# Mutations in an antibody Fv against bacterial acylphosphatase

Target, a bacterial acylphosphatase: MEIVRKHIRFTGMVQGVGFRYKSSYVARSLGITGWVRNNADDSVEMEAQGTEEQIYRLLKMLNKDSYIRIDKIETDKLPVENAERSFRIIGY

Starting Fv, with each chain numbered sequentially: VH: QVQLVQSGAEVKKPGASVKVSCKASGYTFTHSFIHWVRQAPGQGLEWMGYINARVGLTSYHQNFKDRVTMTRDTSISTAYMELSRLRSDDTAVYYCAREAPYAPEDTFDIIWGQGTTVTVSS VL: DIVMSQSPSSLSASVGDRVTITCKSSQSLFDGELGKNLLAWYQQKPGKSPKLLIYWASTLQSGVPDRFSGSGSGTDFTLTISSLQPEDFATYYCQQYFRKPTFGQGTKLEIK

Predicted starting complex, target first:
Amino acid sequence: MEIVRKHIRFTGMVQGVGFRYKSSYVARSLGITGWVRNNADDSVEMEAQGTEEQIYRLLKMLNKDSYIRIDKIETDKLPVENAERSFRIIGY
Amino acid sequence: QVQLVQSGAEVKKPGASVKVSCKASGYTFTHSFIHWVRQAPGQGLEWMGYINARVGLTSYHQNFKDRVTMTRDTSISTAYMELSRLRSDDTAVYYCAREAPYAPEDTFDIIWGQGTTVTVSS
Amino acid sequence: DIVMSQSPSSLSASVGDRVTITCKSSQSLFDGELGKNLLAWYQQKPGKSPKLLIYWASTLQSGVPDRFSGSGSGTDFTLTISSLQPEDFATYYCQQYFRKPTFGQGTKLEIK
């Protein structure tokens, strides 16, 4: 399956609810590389690299969590980053 | 060398607009967030907002949301901040600052531009 | 917005002195998912842009002398200069980045 990279912005109850921790945990278990961060406007921003199915599974797992409420997901396709080997929570 | 070079000083009248540029070099511009921070004379620092240079998404502080526009031109590695309907209390030094989400393993660096003085007077 | 309160607003000290500046936030800056306090300290000299000294409350930025240290957690934070040098004469700001960034009002450090 083809490897793709996506930029994803999440809006809702997504900060302070374990979103970034769960994103990192699930992404690593699926073999997704990239990063996730809290934005200053209370949204969460992510870049995720893997197959379309892997990324879909990540999003599905996040949406099932009882403490996370995702109101909006905005996605854009990005060029693949060939040297990336991890999924990280990043900060300022 | 990672470097942010800002446009020169501006003198404006109340009601005008100003557009400050911030040209990046020494790194991949699209792998950054560009913040804008201002400092009025003798005062502290005030965050205005940022732009994700990769995708162009912005986030503004509520105090500026009606008057600020942040853009970028990836072809020349340059970010812009435009502030409209200027008032005398907008007189300040305006800084751009780069946040790099692609830093190695929890290392972190923020690089500031040299600042742009904007004076608003009648 | 998260309010950042610095103390003192100014102080005078001699070369070699130990200097302590405090910063208090209106809410906790501890990010439980990252395991860090999202607090930075900046130094700014007249006519210059701010220079990052410390991030995550206690992590020293590369190239910053080890006489600078940061401590604290939650809402109460401290910047310490263990032995003041002439080049440390500046204004110091704390800054939170837990939410929309806000800065303390600054502490002007003058040499006697």

All structures and changes in binding described here were predicted by computation, and none was observed in an experiment.

1. The first mutant, heavy-chain F33E, put a carboxylate in place of a CDR-H1 ring that lay against target W35, R37 and E45. Predicted binding was far weaker than for the starting design, which remained the running best. The complex could not be modelled with confidence, but losing the ring's packing and bringing a negative charge near target E45 were both plausible causes.

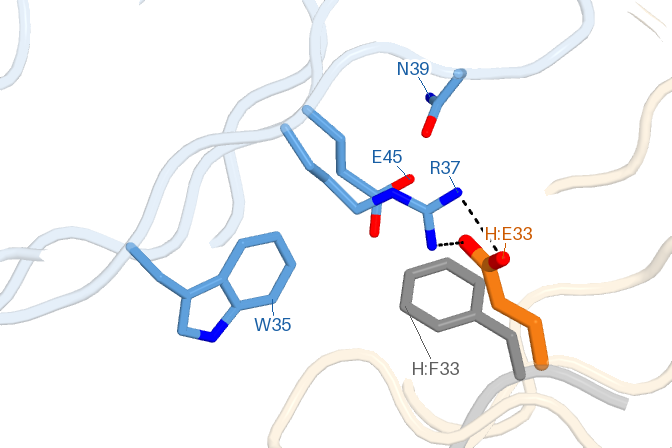
Heavy-chain F33E is shown with the old side chain in gray, the new one in orange, and target W35, R37, N39 and E45 in blue. The close-ups each come from a single predicted structure, whose polar contacts are dashed; the text counts only contacts that most of the models share.

2. Heavy-chain N52I replaced a CDR-H2 amide that hydrogen-bonded to target E45. This mutant scored far below the running best and gave no reliable binding geometry. An isoleucine side chain cannot donate a hydrogen bond, so it may have left the target carboxylate short of a partner.

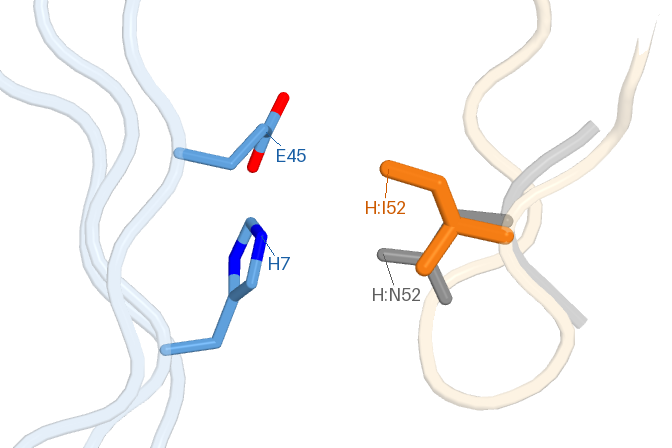
Heavy-chain N52I is shown with target H7 and E45.

3. Heavy-chain F33Y added a hydroxyl to the ring that contacted target W35, R37 and E45. The modelled interaction got stronger, and the mutant became the running best. The tyrosine lost the W35 contact but stayed against R37 and E45, and it formed a hydrogen bond to E45 that probably accounted for the gain. Nearby, heavy-chain Y50 switched its hydrogen bond from target N39 to the backbone of target A40.

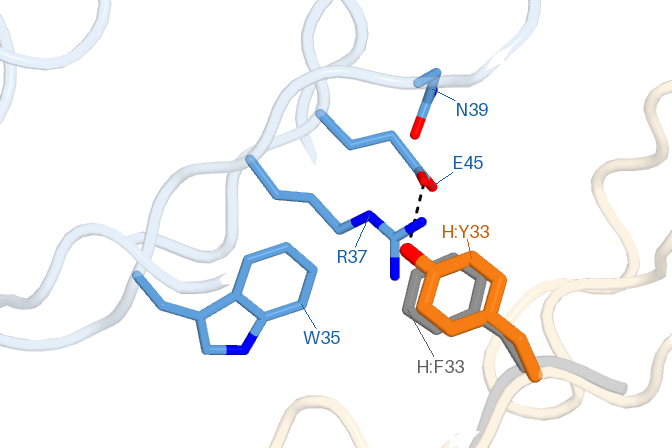
Heavy-chain F33Y is shown among target W35, R37, N39 and E45.

4. In CDR-H3, heavy-chain Y102S removed a phenol ring that both packed against and hydrogen-bonded to target W35 and E47. Predicted binding was weaker, and the tyrosine was kept. Serine made only a backbone-to-backbone hydrogen bond with target G91, while heavy-chain A103 lost its backbone bond to target R88. The short side chain probably could not span the distance that the ring had covered.

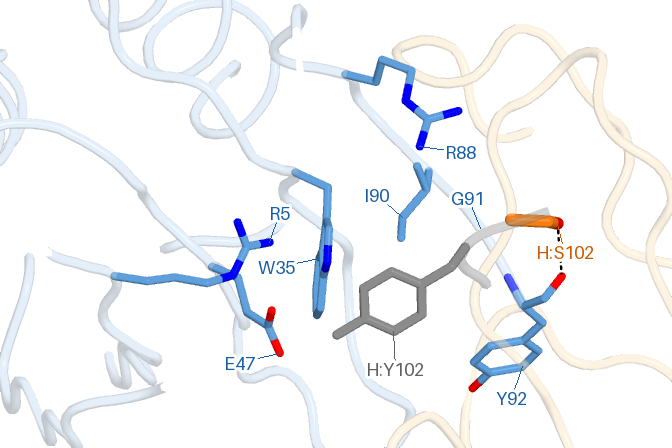
Heavy-chain Y102S is shown with target residues including W35, E47, R88 and G91.

5. Heavy-chain L57W enlarged a CDR-H2 side chain that rested on target R9. The mutant scored below the running best and was dropped. Tryptophan spread across target H7, I8, R9 and E74, and heavy-chain Y50 moved its hydrogen bond from target A40 back to N39. The broader contact did not explain the decline, although accommodating the bulky indole may have disturbed its neighbors.

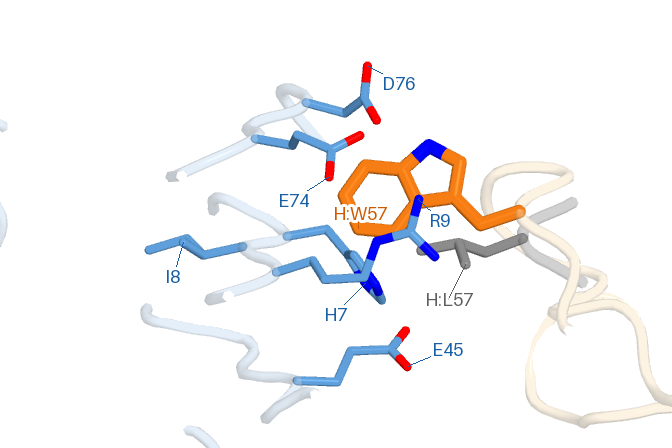
Heavy-chain L57W appears beside target H7, I8, R9, E45, E74 and D76.

6. Heavy-chain Y33L put an aliphatic side chain where tyrosine had packed against target R37 and E45 and hydrogen-bonded to E45. The modelled interaction got much weaker, so Y33 stayed. No dependable structure emerged. Because phenylalanine had been tolerated without a hydroxyl, the position seemed to need a flat aromatic ring rather than hydrophobicity alone.

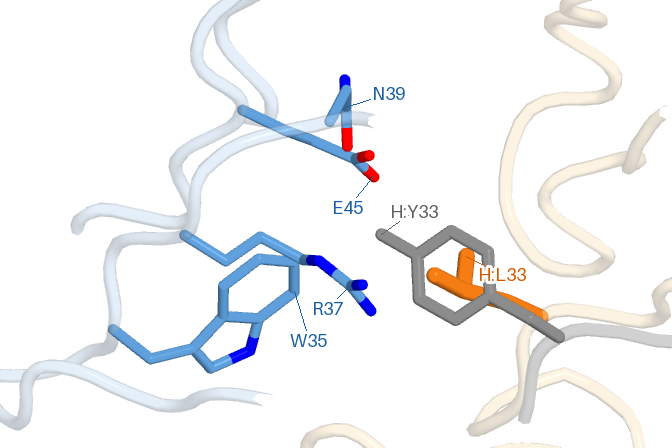
Heavy-chain Y33L is shown with target W35, R37, N39 and E45.

7. Light-chain E33D and L34Q were made together in CDR-L1. E33 had contacted target G18 and R20, formed a salt bridge with R20 and hydrogen-bonded to the backbone of R20 and Y21, while L34 had touched target I89. Predicted binding was stronger, and both mutations were carried forward. D33 kept the backbone bonds and added packing against target Y21, though it lacked the salt bridge in this model, and Q34 still touched I89. Heavy-chain Y50 also gained a hydrogen bond to target R37. The shorter carboxylate may have suited the exposed backbone amides at the start of the target helix, but neither mutation was tested alone.

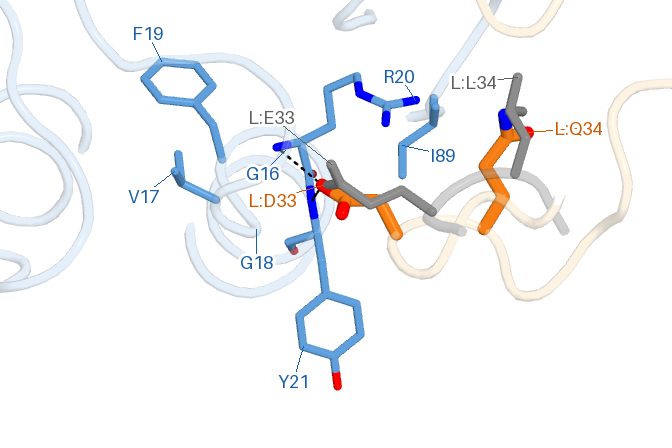
Light-chain E33D and L34Q are shown with target G16 through Y21 and I89.

8. Heavy-chain A103L enlarged a CDR-H3 residue that only grazed target R88. It scored below the running best and was not retained. L103 bonded to R88 through its backbone, while heavy-chain Y102 lost its own backbone bond to R88 and ceded its contact with target I90 to heavy-chain P101. The leucine apparently rearranged the loop's contacts without finding a surface for its own side chain.

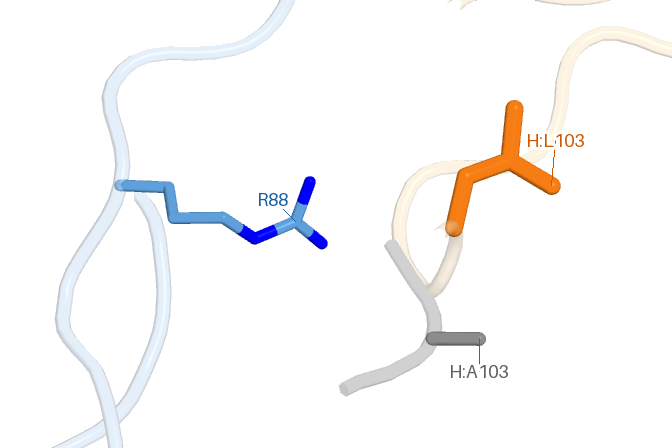
Heavy-chain A103L is shown next to target R88.

9. The next mutant combined heavy-chain H35I, at a residue lying against target Y92, with light-chain Q34I, at one touching target I89. Predicted binding was much weaker, and neither mutation was kept. Light-chain I34 still reached I89, but heavy-chain I35 made no stable contact, and heavy-chain Y50 lost its hydrogen bonds to target R37 and A40. These losses suggested trouble on the heavy-chain side, although the two effects could not be separated.

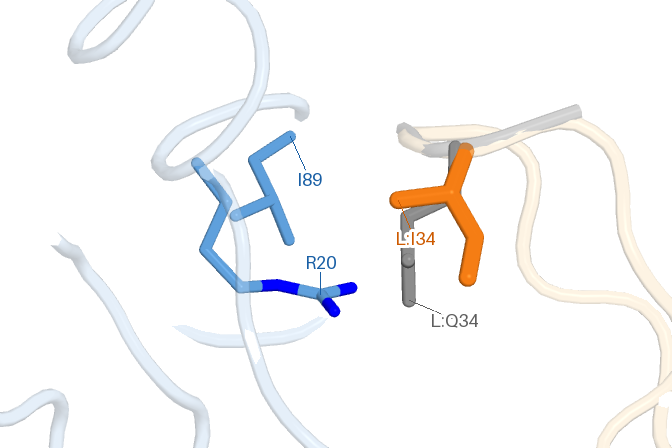
Light-chain Q34I is shown with target R20 and I89.

10. Light-chain D33I replaced the aspartate that sat against target G18, R20 and Y21 and hydrogen-bonded to the backbone of the latter two. The mutant fell far below the running best, which kept D33. Isoleucine touched target R20 and I89 but made neither backbone bond. Glutamate and aspartate had both supplied those bonds, so this end of the helix probably needed a hydrogen-bond acceptor.

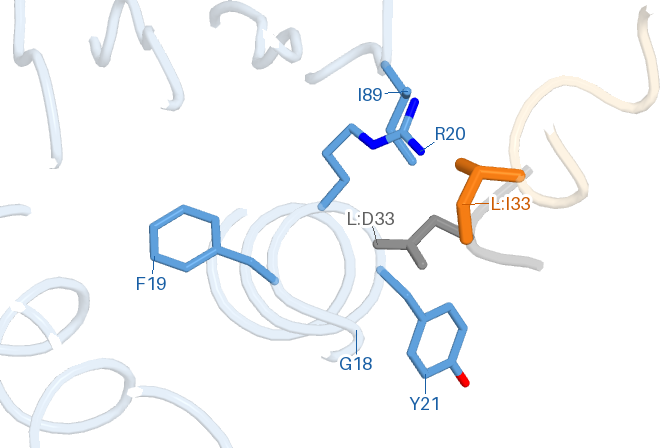
Light-chain D33I appears with target G18, F19, R20, Y21 and I89.

11. Heavy-chain P101V exchanged a CDR-H3 proline that had only marginal contact with target R88. The modelled interaction got stronger, making this the running best. Valine settled against target W35 and I90. Its neighbor, heavy-chain Y102, gained hydrogen bonds to target R5 and E84 while giving up its R88 bond and I90 contact. The branched side chain likely suited this hydrophobic patch, and removing the proline ring may also have let the loop adjust.

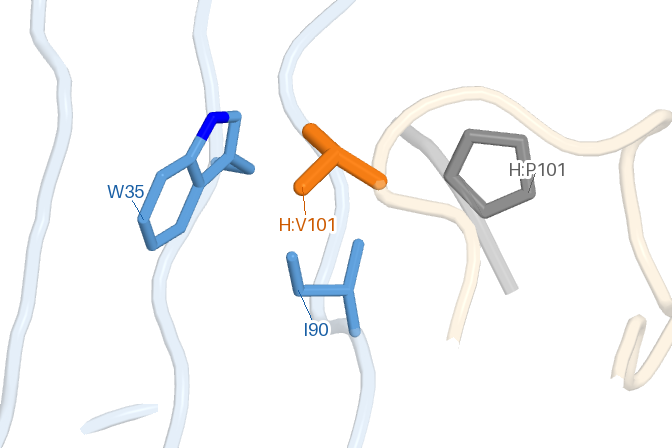
Heavy-chain P101V is shown with target W35 and I90.

12. Heavy-chain F108I changed a CDR-H3 phenylalanine that scarcely reached target Y92. This mutant scored above the running best and took its place. I108 packed against Y92, as did heavy-chain I110, while heavy-chain H35 and light-chain P101 lost contact with it. Heavy-chain E105 also came against target R88. The smaller side chain may have allowed the target's terminal tyosine to seat better between the two chains.

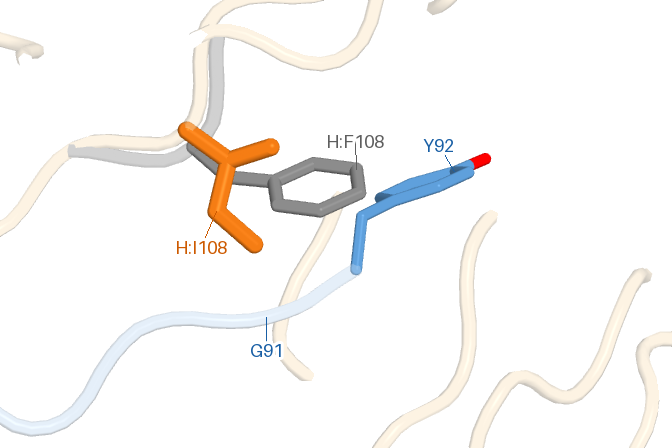
Heavy-chain F108I is shown beside target G91 and Y92.

13. Heavy-chain N52H and S59W altered two CDR-H2 residues, the first hydrogen-bonded to target E45 and the second just brushing target A40 and D41. Predicted binding was weaker, and the pair was set aside. H52 lay against target W35 and bonded to E45 and E47, while W59 covered target N39, D41 and E45 and bonded to D41. These added contacts did not account for the result. Crowding or burial of acidic groups was possible, and either mutation could have been responsible.

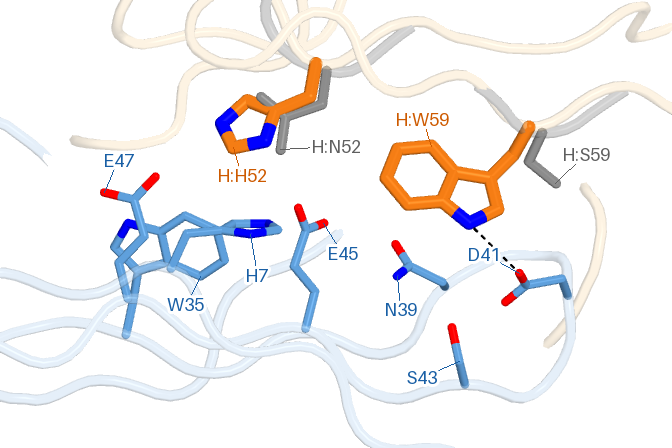
Heavy-chain N52H and S59W are shown with target residues including W35, N39, D41, E45 and E47.

14. Heavy-chain N52D and P104A replaced the amide bonded to target E45 and a CDR-H3 proline at the fringe of target R88. The modelled interaction got weaker, leaving the running best unchanged. D52 lost the hydrogen bond and placed a negative charge close to E45, A104 remained peripheral, and heavy-chain I108 lost its packing against target Y92. Repulsion between the carboxylates was a likely cause, though a change in loop shape could also have contributed.

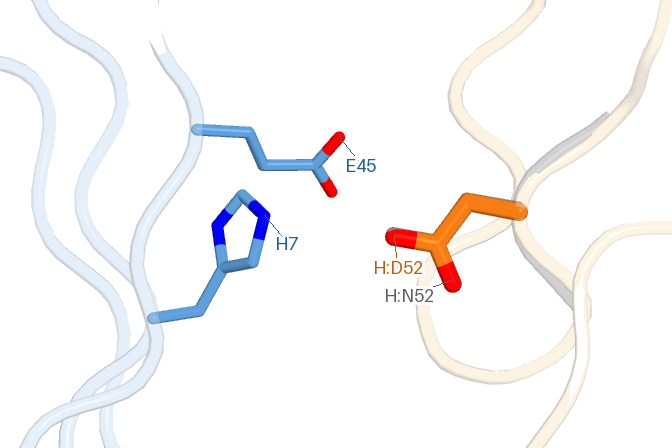
Heavy-chain N52D is shown with target H7 and E45.

15. Heavy-chain E99Q was paired with light-chain Q95I. E99 had formed a salt bridge with target R37, contacted G91 and Y92 and bonded to the Y92 backbone, while Q95 had packed against and hydrogen-bonded to Y92. The mutant scored far below the running best and was discarded. Heavy-chain Q99 held R37 with only a hydrogen bond and bonded to the backbone of G91 instead of Y92, and light-chain I95 had no lasting target contact. Losing the charge pair, loosening the site around Y92, or both could have explained the drop.

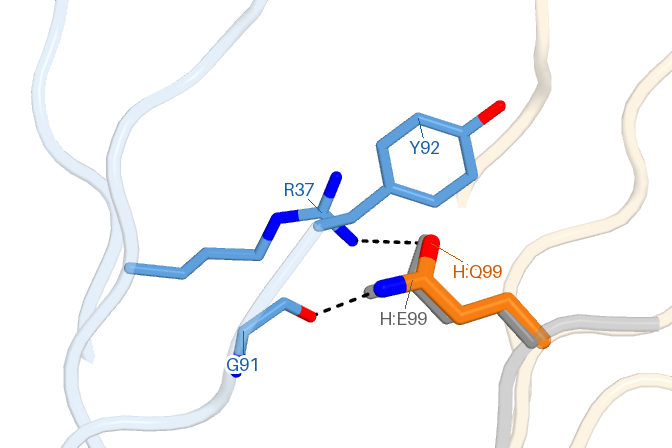
Heavy-chain E99Q appears with target R37, G91 and Y92.

16. Heavy-chain Y33E replaced the tyrosine that now rested on target W35 and R37 and hydrogen-bonded to E45. Predicted binding was far weaker, and the tyrosine was retained. As with heavy-chain F33E, the Fv could not be placed reliably, which again suggested that the aromatic ring was needed.

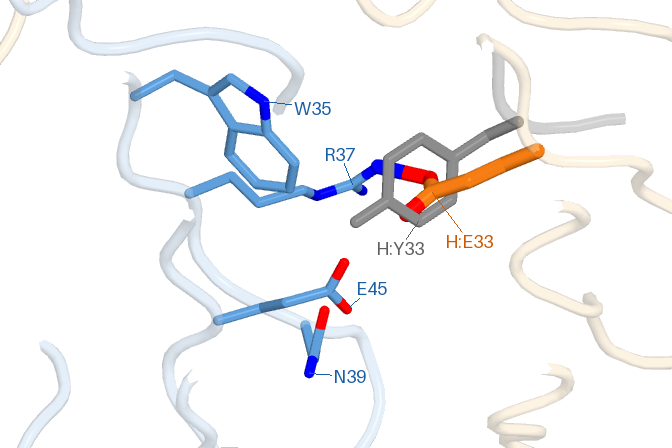
Heavy-chain Y33E is shown among target W35, R37, N39 and E45.

The best design overall was mutant 12, which carried heavy-chain F33Y, P101V and F108I with light-chain E33D and L34Q. Its predicted binding was far stronger than that of the starting design, and its interface was modelled with confidence.

Final sequence: VH: QVQLVQSGAEVKKPGASVKVSCKASGYTFTHSYIHWVRQAPGQGLEWMGYINARVGLTSYHQNFKDRVTMTRDTSISTAYMELSRLRSDDTAVYYCAREAVYAPEDTIDIIWGQGTTVTVSS VL: DIVMSQSPSSLSASVGDRVTITCKSSQSLFDGDQGKNLLAWYQQKPGKSPKLLIYWASTLQSGVPDRFSGSGSGTDFTLTISSLQPEDFATYYCQQYFRKPTFGQGTKLEIK

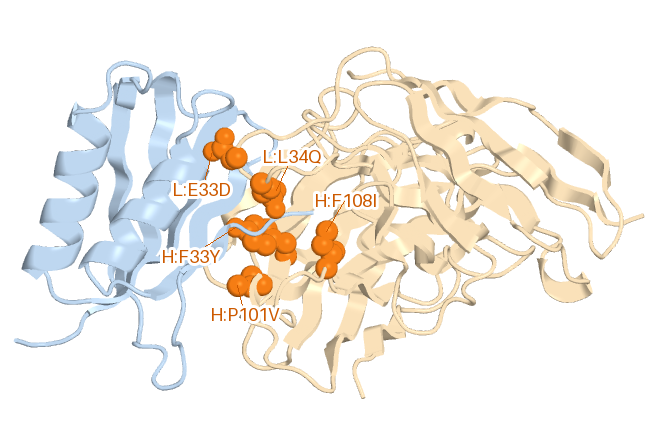
The whole final complex is shown with the target in pale blue, the Fv in pale orange and the side chains that differ from the start as orange spheres.

Against the target's strand residues W35, R37 and E45, the predictions favored an aromatic ring at heavy-chain 33, preferably tyrosine, which could also bond to E45. They favored a small neutral hydrogen-bond donor, asparagine, at heavy-chain 52. Heavy-chain E99 supplied the charge partner for target R37, although it was changed only in a double mutant.

In CDR-H3, the predictions favored branched hydrophobic residues, with heavy-chain V101 against target W35 and I90 and heavy-chain I108 against target Y92, along with the long polar reach of heavy-chain Y102. Light-chain Y42, Q95 and Y97 helped enclose target Y92. At the target helix spanning F19 to Y21, the preference was for a carboxylate at light-chain 33, best seen as D33 paired with Q34. In the final model, that aspartate both accepted backbone hydrogen bonds and formed a salt bridge with target R20.

The predictions disfavored removing the rings at heavy-chain 33 and 102 and replacing hydrogen-bonding side chains with isoleucine. Mutants with a new acid beside target E45, or with extra bulk in CDR-H2 or at heavy-chain 103, also scored lower, even when they touched more of the target.